Interviewer: What is the starting design, and how does it sit?

The target, a muconolactone isomerase domain-containing protein from Rhodococcus: MKFVVIATPVPSVDRTPLQAEETRAVQSLHSRGVIERVYSRVDGAQSYTFVEAESAAAARAEIEHLPFYIAGAMTVEIHEVRHVL

The starting antibody Fv, numbered sequentially along each chain: VH: EVQLVESGPALVKPTQTLTLTCSFSGFSFDSYKVRASWIRQPPGKALEWLALINLAKGIKYITYSSSLKTRLTISKDTSKSQVVLTMTNMDPVDTATYYCARAPYVESTQRFTFDLWGRGTLVTVSS VL: QPVLTQPPSASGTPGQRVTISCSGSSSNIGGNSISWYQQVPGTAPKLLIYGNSNRPSGVPDRFSGSKSATSASLAISGLQSEDEADYYCAAGPGGAGPQAVFGGGTKLTVL

Backbone model:
């Protein structure tokens, strides 16, 4: 199943100290085939991560282990999507 | 051994501002995976969550009870291992025992769980 | 209003099995991990169950927890007089956004 994860930074939380750990976690999810692709909005207001998982609960579990999420540095919305083209 | 101790006034007059301090011993504020919270309990009534703060230095993640957020401020002092709550415009209905609690992130549940509570401090608001 | 609903009281005799329910919705229970807290009168709450069914060190195995899509349950087997206390279910806190929510509490009387 495919999901889009919409992440919004929490402006009051400085995530710079966590950036290296977040990058490693995202790279690990990508190498495992969980994260297919990540897009950042040009203005930096949101990011869009495309996830392959067995269920919405599985997708949410992978995202909720991310350092930025645990620290409260971002909020997330998760929506199931399907391939159209 | 980790301990949490609440301190502050036992008596507050209506309209005054309450300031409570939670002092941690045996625990350092260095992990983004640990939060602290204030919870209150009016005499004979249920627990009510008030506020939550991430304990890591440099991480300013704070949430408040939506019904009380205009009256609450939570802060931390990492050098003193303290968490401070202020509550403005106190009223007799705010009479309660005020607890602080530690909430580590539990990997298996992916949630923060209140694993350790202070003894509580009774605050009476009386005219 | 409370988001999590518990019966205000429960009772049993020594040696019996008692269950305490925690009712909510798919949004607060179904999407969350439920914890239970024991509060002996005059004392602070103590973590009893986390992750729906896990016991922290020092909690007897006669305490057990379970969860469904819209409810959670605490079971106490082999009821003892020292189990007389107030019991609270709780959901959260999660990552960003979610807040902690406590049930209204259940007073357990051991007859």
């Amino acid at each position: 199943m495919k999901f889009v994860v919409i992440a919004t930074p929490v402006p009051s939380v400085d995530r710079t100290p966590l950036q290296a750990e977040e990058t490693r976690a995202v790279q690990s999810l990508h190498s495992r085939g969980v994260i297919e692709r990540v897009y950042s909005r040009v203005d930096g207001a949101q990011s869009y991560t495309f996830v392959e998982a067995e269920s919405a609960a599985a997708a949410r579990a992978e995202i909720e282990h991310l350092p930025f999420y645990i620290a409260g540095a971002m909020t997330v919305e998760i929506h199931e999507v399907r391939h159209v083209l | 051994e980790v301990q949490l101790v609440e301190s502050g006034p036992a008596l507050v007059k209506p309209t005054q501002t309450l300031t409570l301090t939670c002092s941690f011993s045996g625990f350092s504020f260095d992990s983004y995976k640990v939060r602290a919270s204030w919870i209150r309990q009016p005499p004979g009534k249920a627990l009510e969550w008030l506020a939550l703060i991430n304990l890591a230095k440099g991480i300013k993640y704070i949430t408040y009870s939506s019904s009380l957020k205009t009256r609450l401020t939570i802060s931390k002092d990492t050098s003193k291992s303290q968490v401070v709550l202020t509550m403005t415009n106190m009223d007799p209905v705010d009479t309660a025992t005020y607890y602080c609690a530690r909430a580590p992130y539990v990997e298996s549940t992916q949630r923060f769980t209140f694993d350790l509570w202070g003894r509580g401090t009774l605050v009476t608001v009386s005219s | 209003q409370p988001v999590l609903t518990q019966p205000p009281s429960a009772s049993g005799t020594p040696g019996q099995r008692v269950t305490i329910s925690c009712s909510g919705s798919s949004s607060n229970i179904g999407g969350n991990s439920i914890s239970w807290y024991q509060q002996v009168p005059g004392t602070a709450p103590k973590l009893l169950i986390y992750g729906n069914s896990n016991r922290p060190s020092g909690v007897p195995d006669r305490f057990s927890g379970s969860k469904s899509a819209t409810s959670a349950s605490l079971a106490i087997s082999g009821l003892q007089s020292e189990d007389e206390a107030d019991y609270y279910c709780a959901a959260g806190p999660g990552g960003a956004g979610p807040q902690a929510v406590f049930g209204g509490g259940t007073k357990l009387t051991v007859l």

Designer: All structures and binding outcomes here are predicted, not measured. Heavy-chain Tyr32 lies against target Leu18, Pro67, Ile70 and Ala71 and hydrogen-bonds to Glu21. CDR-H2 reaches target Val13, Leu18 and Gly72, while CDR-H3 follows the target helix bearing Ala61, Glu64 and His65. Light-chain Ala96 rests on target Gly72 and Thr75. This is our first template.

Interviewer: What do heavy-chain E107L and Q110Y do?

Designer: The pair is computed to be unfavorable, with no reliable pose. Glu107 only grazes target His65, but Gln110 hydrogen-bonds to it and to the target's Ala61 backbone. A bulky tyrosine probably cannot reproduce that.

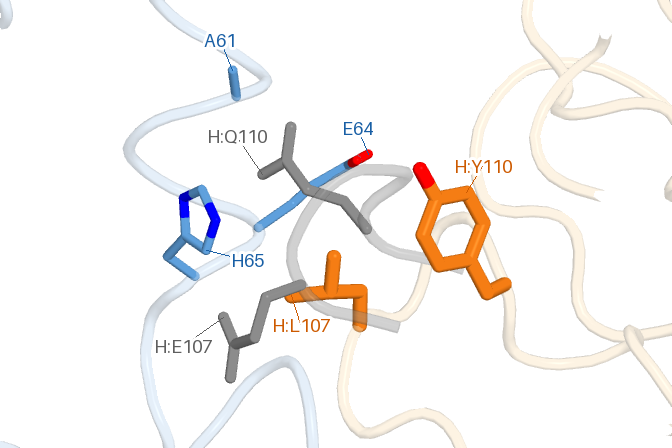
Heavy-chain E107L and Q110Y on the template's pose near target Ala61, Glu64 and His65, with old side chains gray, new ones orange and target residues blue. Dashes in these pictures mark polar contacts in a single prediction; a bond that most other predictions lack is treated as absent in the text.

Interviewer: And heavy-chain Y32H with Y105R?

Designer: This design is computed to be unfavorable, and its placement is uncertain. Both tyrosines cover target Ile70, and Tyr105 bonds to the target's Glu64 backbone. More polar replacements may suit that greasy patch poorly.

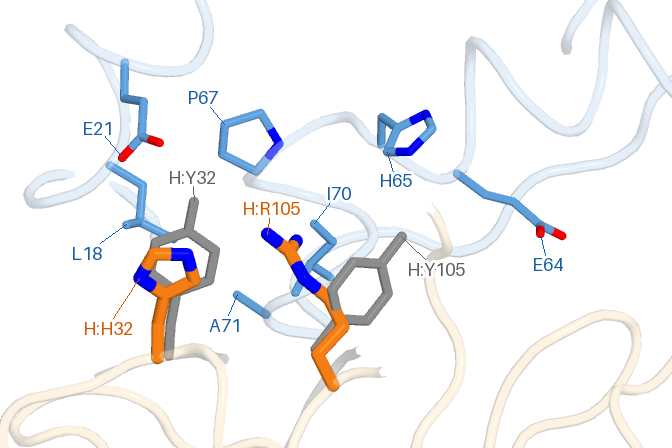
Heavy-chain Y32H and Y105R on the template's pose, near target Glu21, Glu64 and Ile70.

Interviewer: Suppose the heavy chain takes Y32S and Y61S?

Designer: That is computed to be unfavorable, without a dependable pose. Serine is likely too short to replace Tyr32's broad contact or Tyr61's with target Val13 and Gly72.

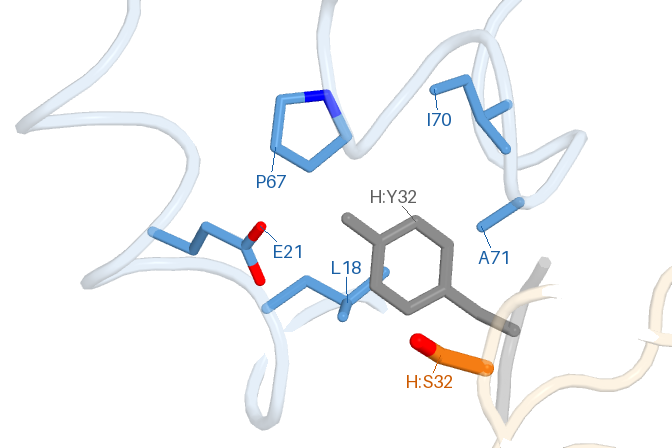
Heavy-chain Y32S on the template's pose, near target Leu18, Glu21 and Ile70.

Interviewer: What about heavy-chain A56S and G58S with light-chain G31R?

Designer: Together they are computed to be strongly favorable, and become the template. Heavy-chain Gly58 only brushes target Asp14, whereas Ser58 sits against Pro17, and heavy-chain Ile59 gains target Arg15 and Pro17. Heavy-chain Ser56 makes no lasting contact, and light-chain Arg31 just reaches target Arg60. Closer CDR-H2 packing may explain the gain, though no substitution is isolated.

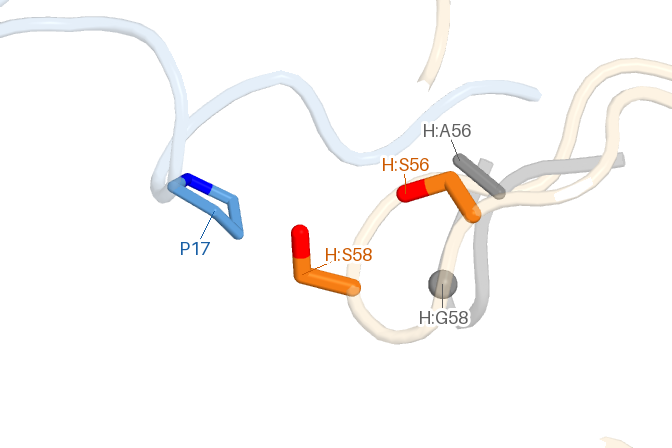
Heavy-chain G58S and A56S, with target Pro17.

Interviewer: How does heavy-chain F112Y fare with light-chain G94E?

Designer: It is computed to be favorable, so both carry forward. Heavy-chain 112 trades packing on target Ile70 for a hydrogen bond to its backbone. Light-chain Glu94, replacing a glancing contact, bonds to target Tyr69 but approaches the like-charged Glu64. The new bonds may outweigh that repulsion and two heavy-chain losses: Tyr61's contact with target Val13 and Tyr105's backbone bond.

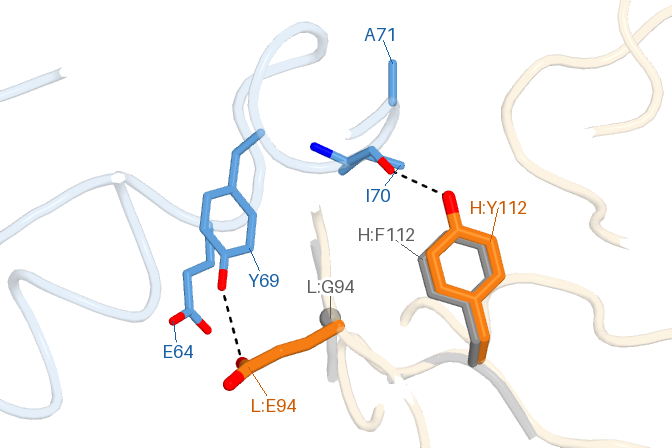
Light-chain G94E and heavy-chain F112Y, with target Glu64, Tyr69 and Ile70.

Interviewer: And light-chain S33G with E94G?

Designer: The result is computed to be favorable, giving a new template. Position 33 has no stable contact either way. Restoring Gly94 gives up the bond to target Tyr69 but removes the charge beside target Glu64, whose backbone bonds to heavy-chain Tyr105 again. That suggests the glutamate was a burden.

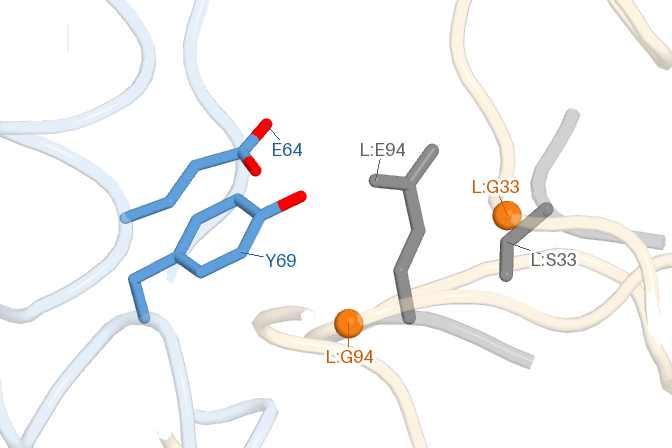
Light-chain E94G and S33G, with target Glu64 and Tyr69.

Interviewer: What happens with heavy-chain Y32F and Y105T?

Designer: They are computed to be strongly unfavorable, leaving no credible pose. Phenylalanine lacks the hydroxyl for target Glu21, and threonine probably cannot span target Glu64 and Ile70.

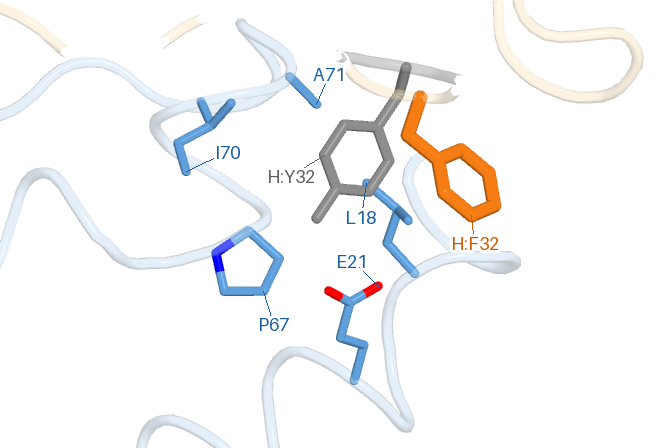
Heavy-chain Y32F on the template's pose, near target Leu18, Glu21 and Ile70.

Interviewer: Heavy-chain I59K with light-chain G94N?

Designer: This combination is computed to be very unfavorable, with placement unresolved. Lysine would bring positive charge where isoleucine nestles against target Arg15, Pro17 and Leu18. Asparagine might also crowd target Tyr69.

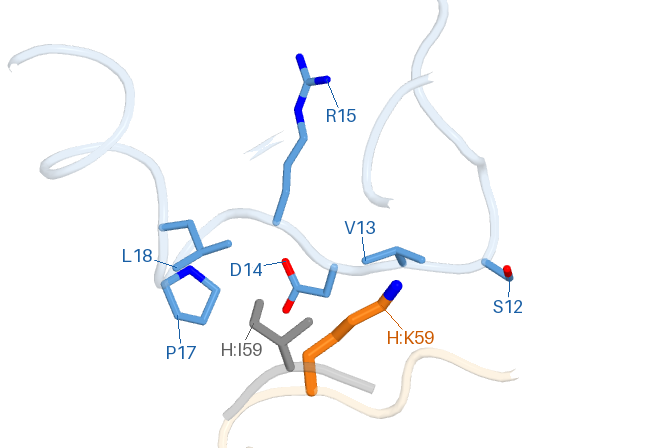
Heavy-chain I59K on the template's pose, near target Arg15, Pro17 and Leu18.

Interviewer: How about heavy-chain Y32F and K33N with light-chain G94S?

Designer: The trio is computed to be markedly unfavorable. Phe32 keeps the nonpolar contacts but loses target Glu21, and Asn33 only skims the target's Ile70, where lysine packed. Light-chain Ser94 grazes target Tyr69. Heavy-chain Gln110 gains packing on target Glu64 but loses its His65 bond. Keeping the ring seems insufficient, although the blame may be shared.

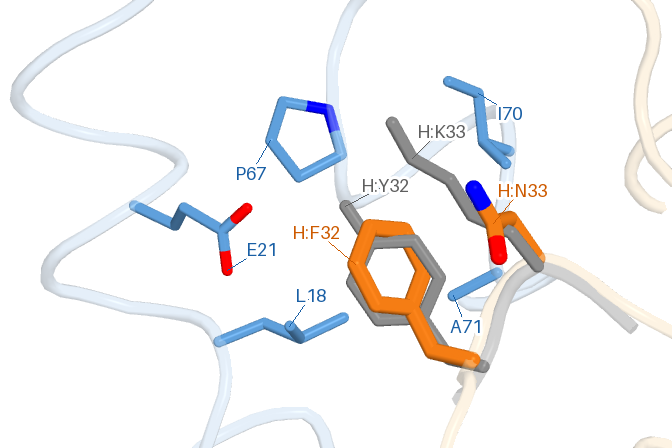
Heavy-chain Y32F and K33N, with target Glu21, Pro67 and Ile70.

Interviewer: And heavy-chain Y105M with light-chain G94L?

Designer: That design is computed to be strongly unfavorable and finds no convincing pose. Methionine is hydrophobic enough for target Ile70, but its side chain cannot donate a hydrogen bond to the target's Glu64 backbone. Leucine adds bulk where glycine needs little room.

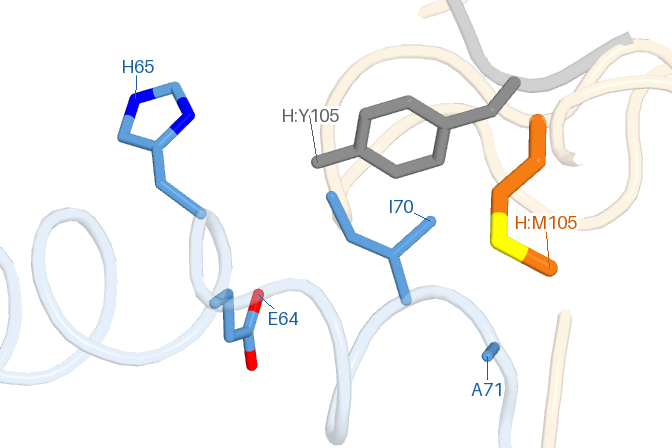
Heavy-chain Y105M on the template's pose, near target Glu64, His65 and Ile70.

Interviewer: What comes of heavy-chain Y32L and K33R plus light-chain R31L?

Designer: These are computed to be highly unfavorable, and the antibody binds differently in the model. Leu32 holds none of tyrosine's contacts, and Arg33 moves from target Ile70 to Pro17. Light-chain 31 leaves target Arg60 for Gln27 and Ser28. Losing the aromatic anchor may release the original pose.

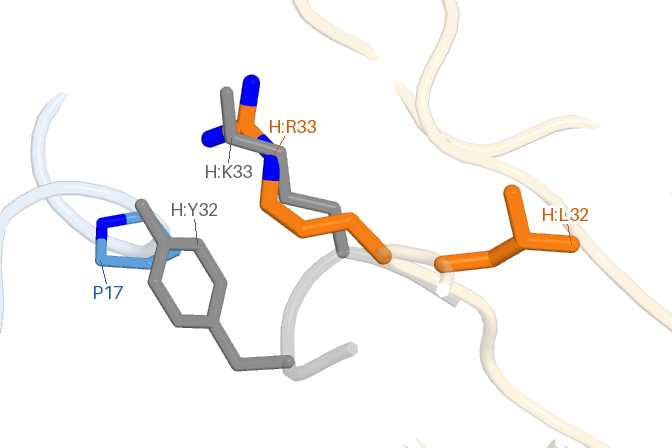
Heavy-chain Y32L and K33R near target Pro17, with the template laid onto the new pose.

Interviewer: Heavy-chain R35I with light-chain R31D?

Designer: The pair is computed to be very unfavorable. Heavy-chain 35 loses its light touch on target Ile70, Ala71 and Gly72. Light-chain Asp31 removes a like-charge pairing with target Arg60 but forms no salt bridge. Heavy-chain Tyr61 and Glu107 gain contacts, yet Ile59 loses target Arg15 and Gln110 loses both hydrogen bonds, so the cost may be indirect.

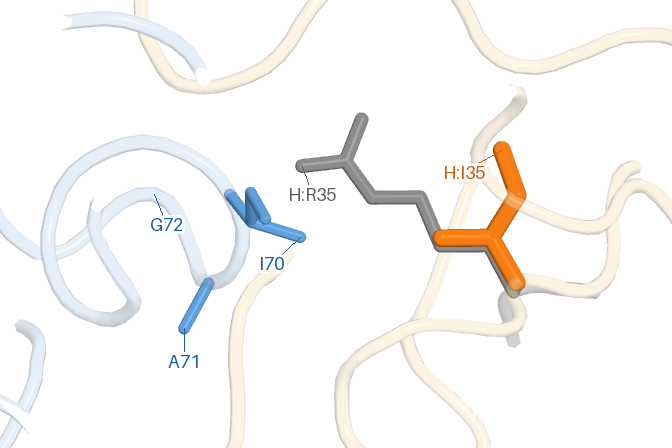
Heavy-chain R35I, with target Ile70, Ala71 and Gly72.

Interviewer: What about heavy-chain Y105V and Y112S with light-chain A96P?

Designer: They are computed to be strongly unfavorable, with no trustworthy pose. The short replacements probably cannot reach the target's Glu64 and Ile70 backbones, and proline may distort the loop resting on target Gly72.

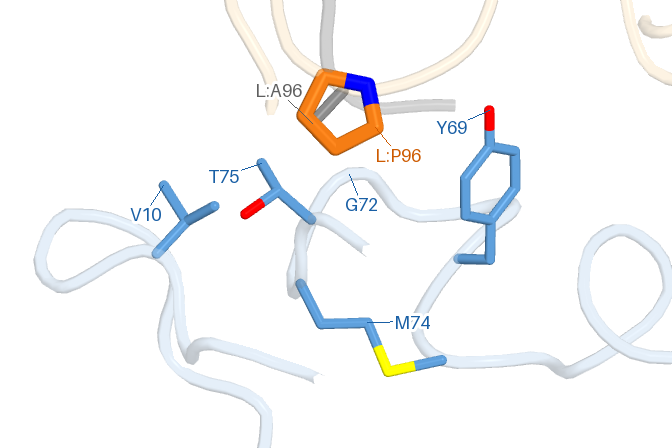
Light-chain A96P, with target Tyr69, Gly72 and Thr75.

Interviewer: And heavy-chain S58I with I59D?

Designer: This is computed to be markedly unfavorable. Ile58 still meets target Pro17, but Asp59 abandons the packing on target Arg15, Pro17 and Leu18, merely brushing Asp14, Leu18 and Ala71. As with lysine, charge seems a poor replacement for isoleucine.

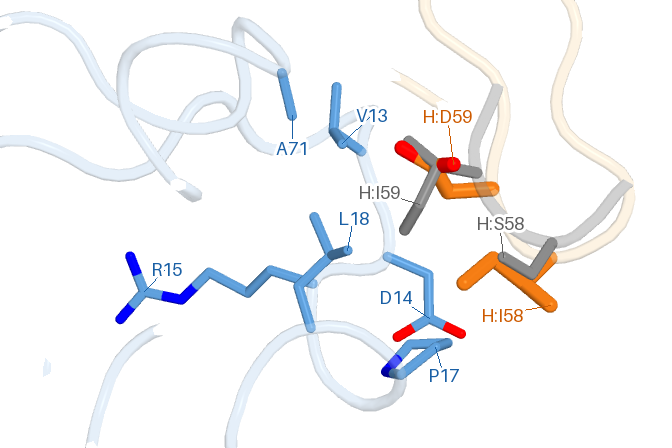
Heavy-chain S58I and I59D, with target Asp14, Pro17 and Leu18.

Interviewer: Heavy-chain Q110T with light-chain A96Q?

Designer: The design is computed to be highly unfavorable, and the pose slips. Neither new residue keeps its target contacts. Heavy-chain Tyr32 leaves target Leu18, Glu21 and Ala71, and both it and heavy-chain Lys33 bond to target His65 instead. Threonine may be too short, or glutamine too large.

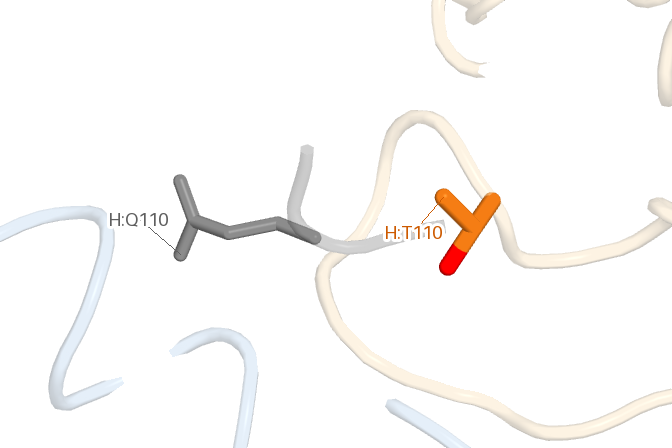
Heavy-chain Q110T, with the template laid onto the new pose and no target residue close enough to draw.

Interviewer: How do heavy-chain Y32H and light-chain R31G fare?

Designer: Together they are computed to be strongly unfavorable, with an uncertain pose. Glycine removes the charge near target Arg60, but histidine likely cannot both cover target Ile70 and reach Glu21.

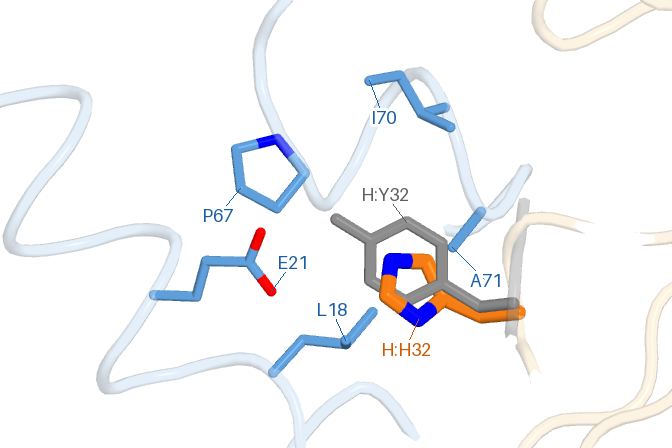
Heavy-chain Y32H, with target Leu18, Glu21 and Ile70.

Interviewer: And heavy-chain R35P with S58R?

Designer: That is computed to be very unfavorable, again without a reliable pose. Proline may disturb the strand supporting CDR-H1, and arginine may crowd target Pro17, where serine fits. The contacts cannot separate these possibilities.

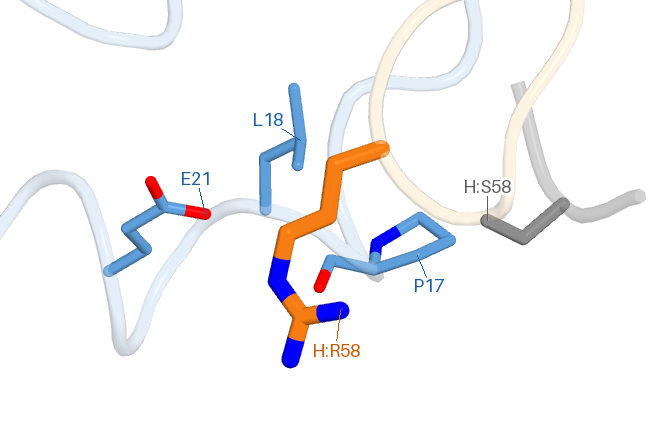
Heavy-chain S58R on the template's pose, near target Pro17, Leu18 and Glu21.

Interviewer: Which design is best overall?

Designer: The template carrying heavy-chain A56S, G58S and F112Y with light-chain G31R and S33G. It is computed to be far more favorable than the start, with a confidently predicted interface.

Its sequence: VH: EVQLVESGPALVKPTQTLTLTCSFSGFSFDSYKVRASWIRQPPGKALEWLALINLSKSIKYITYSSSLKTRLTISKDTSKSQVVLTMTNMDPVDTATYYCARAPYVESTQRYTFDLWGRGTLVTVSS VL: QPVLTQPPSASGTPGQRVTISCSGSSSNIGRNGISWYQQVPGTAPKLLIYGNSNRPSGVPDRFSGSKSATSASLAISGLQSEDEADYYCAAGPGGAGPQAVFGGGTKLTVL

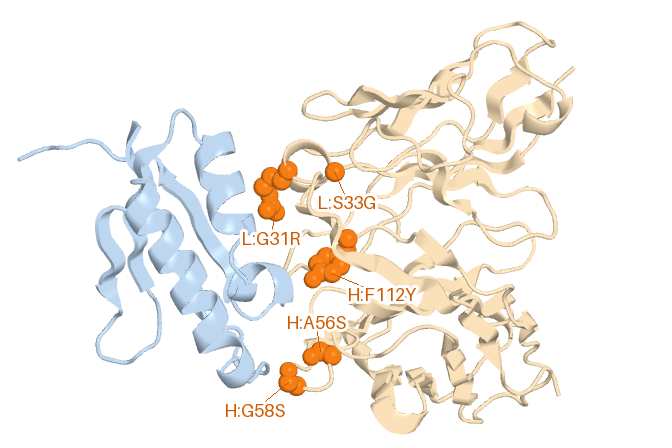
The final complex, target pale blue and binder pale orange, with side chains that differ from the start as orange spheres.

Interviewer: So what does this target want?

Designer: The predictions favor covering the target's nonpolar patch around Ile70 while hydrogen-bonding along its edges. On the heavy chain, that means Tyr32 reaching target Glu21, Lys33 against Ile70, and Tyr105 and Tyr112 bonding to exposed target backbone. Heavy-chain Gln110 holds target Ala61 and His65, and heavy-chain Arg111 forms a salt bridge with target Glu64. Around target Pro17, they favor small Ser58 beside hydrophobic Ile59 in CDR-H2, and on the light chain, compact Gly94 and Ala96.

They disfavor replacing those tyrosines or that glutamine, putting charge at heavy-chain 59 or removing heavy-chain Arg35, and they suggest keeping acid away from target Glu64. Since substitutions always come in groups, each single-residue preference remains an inference.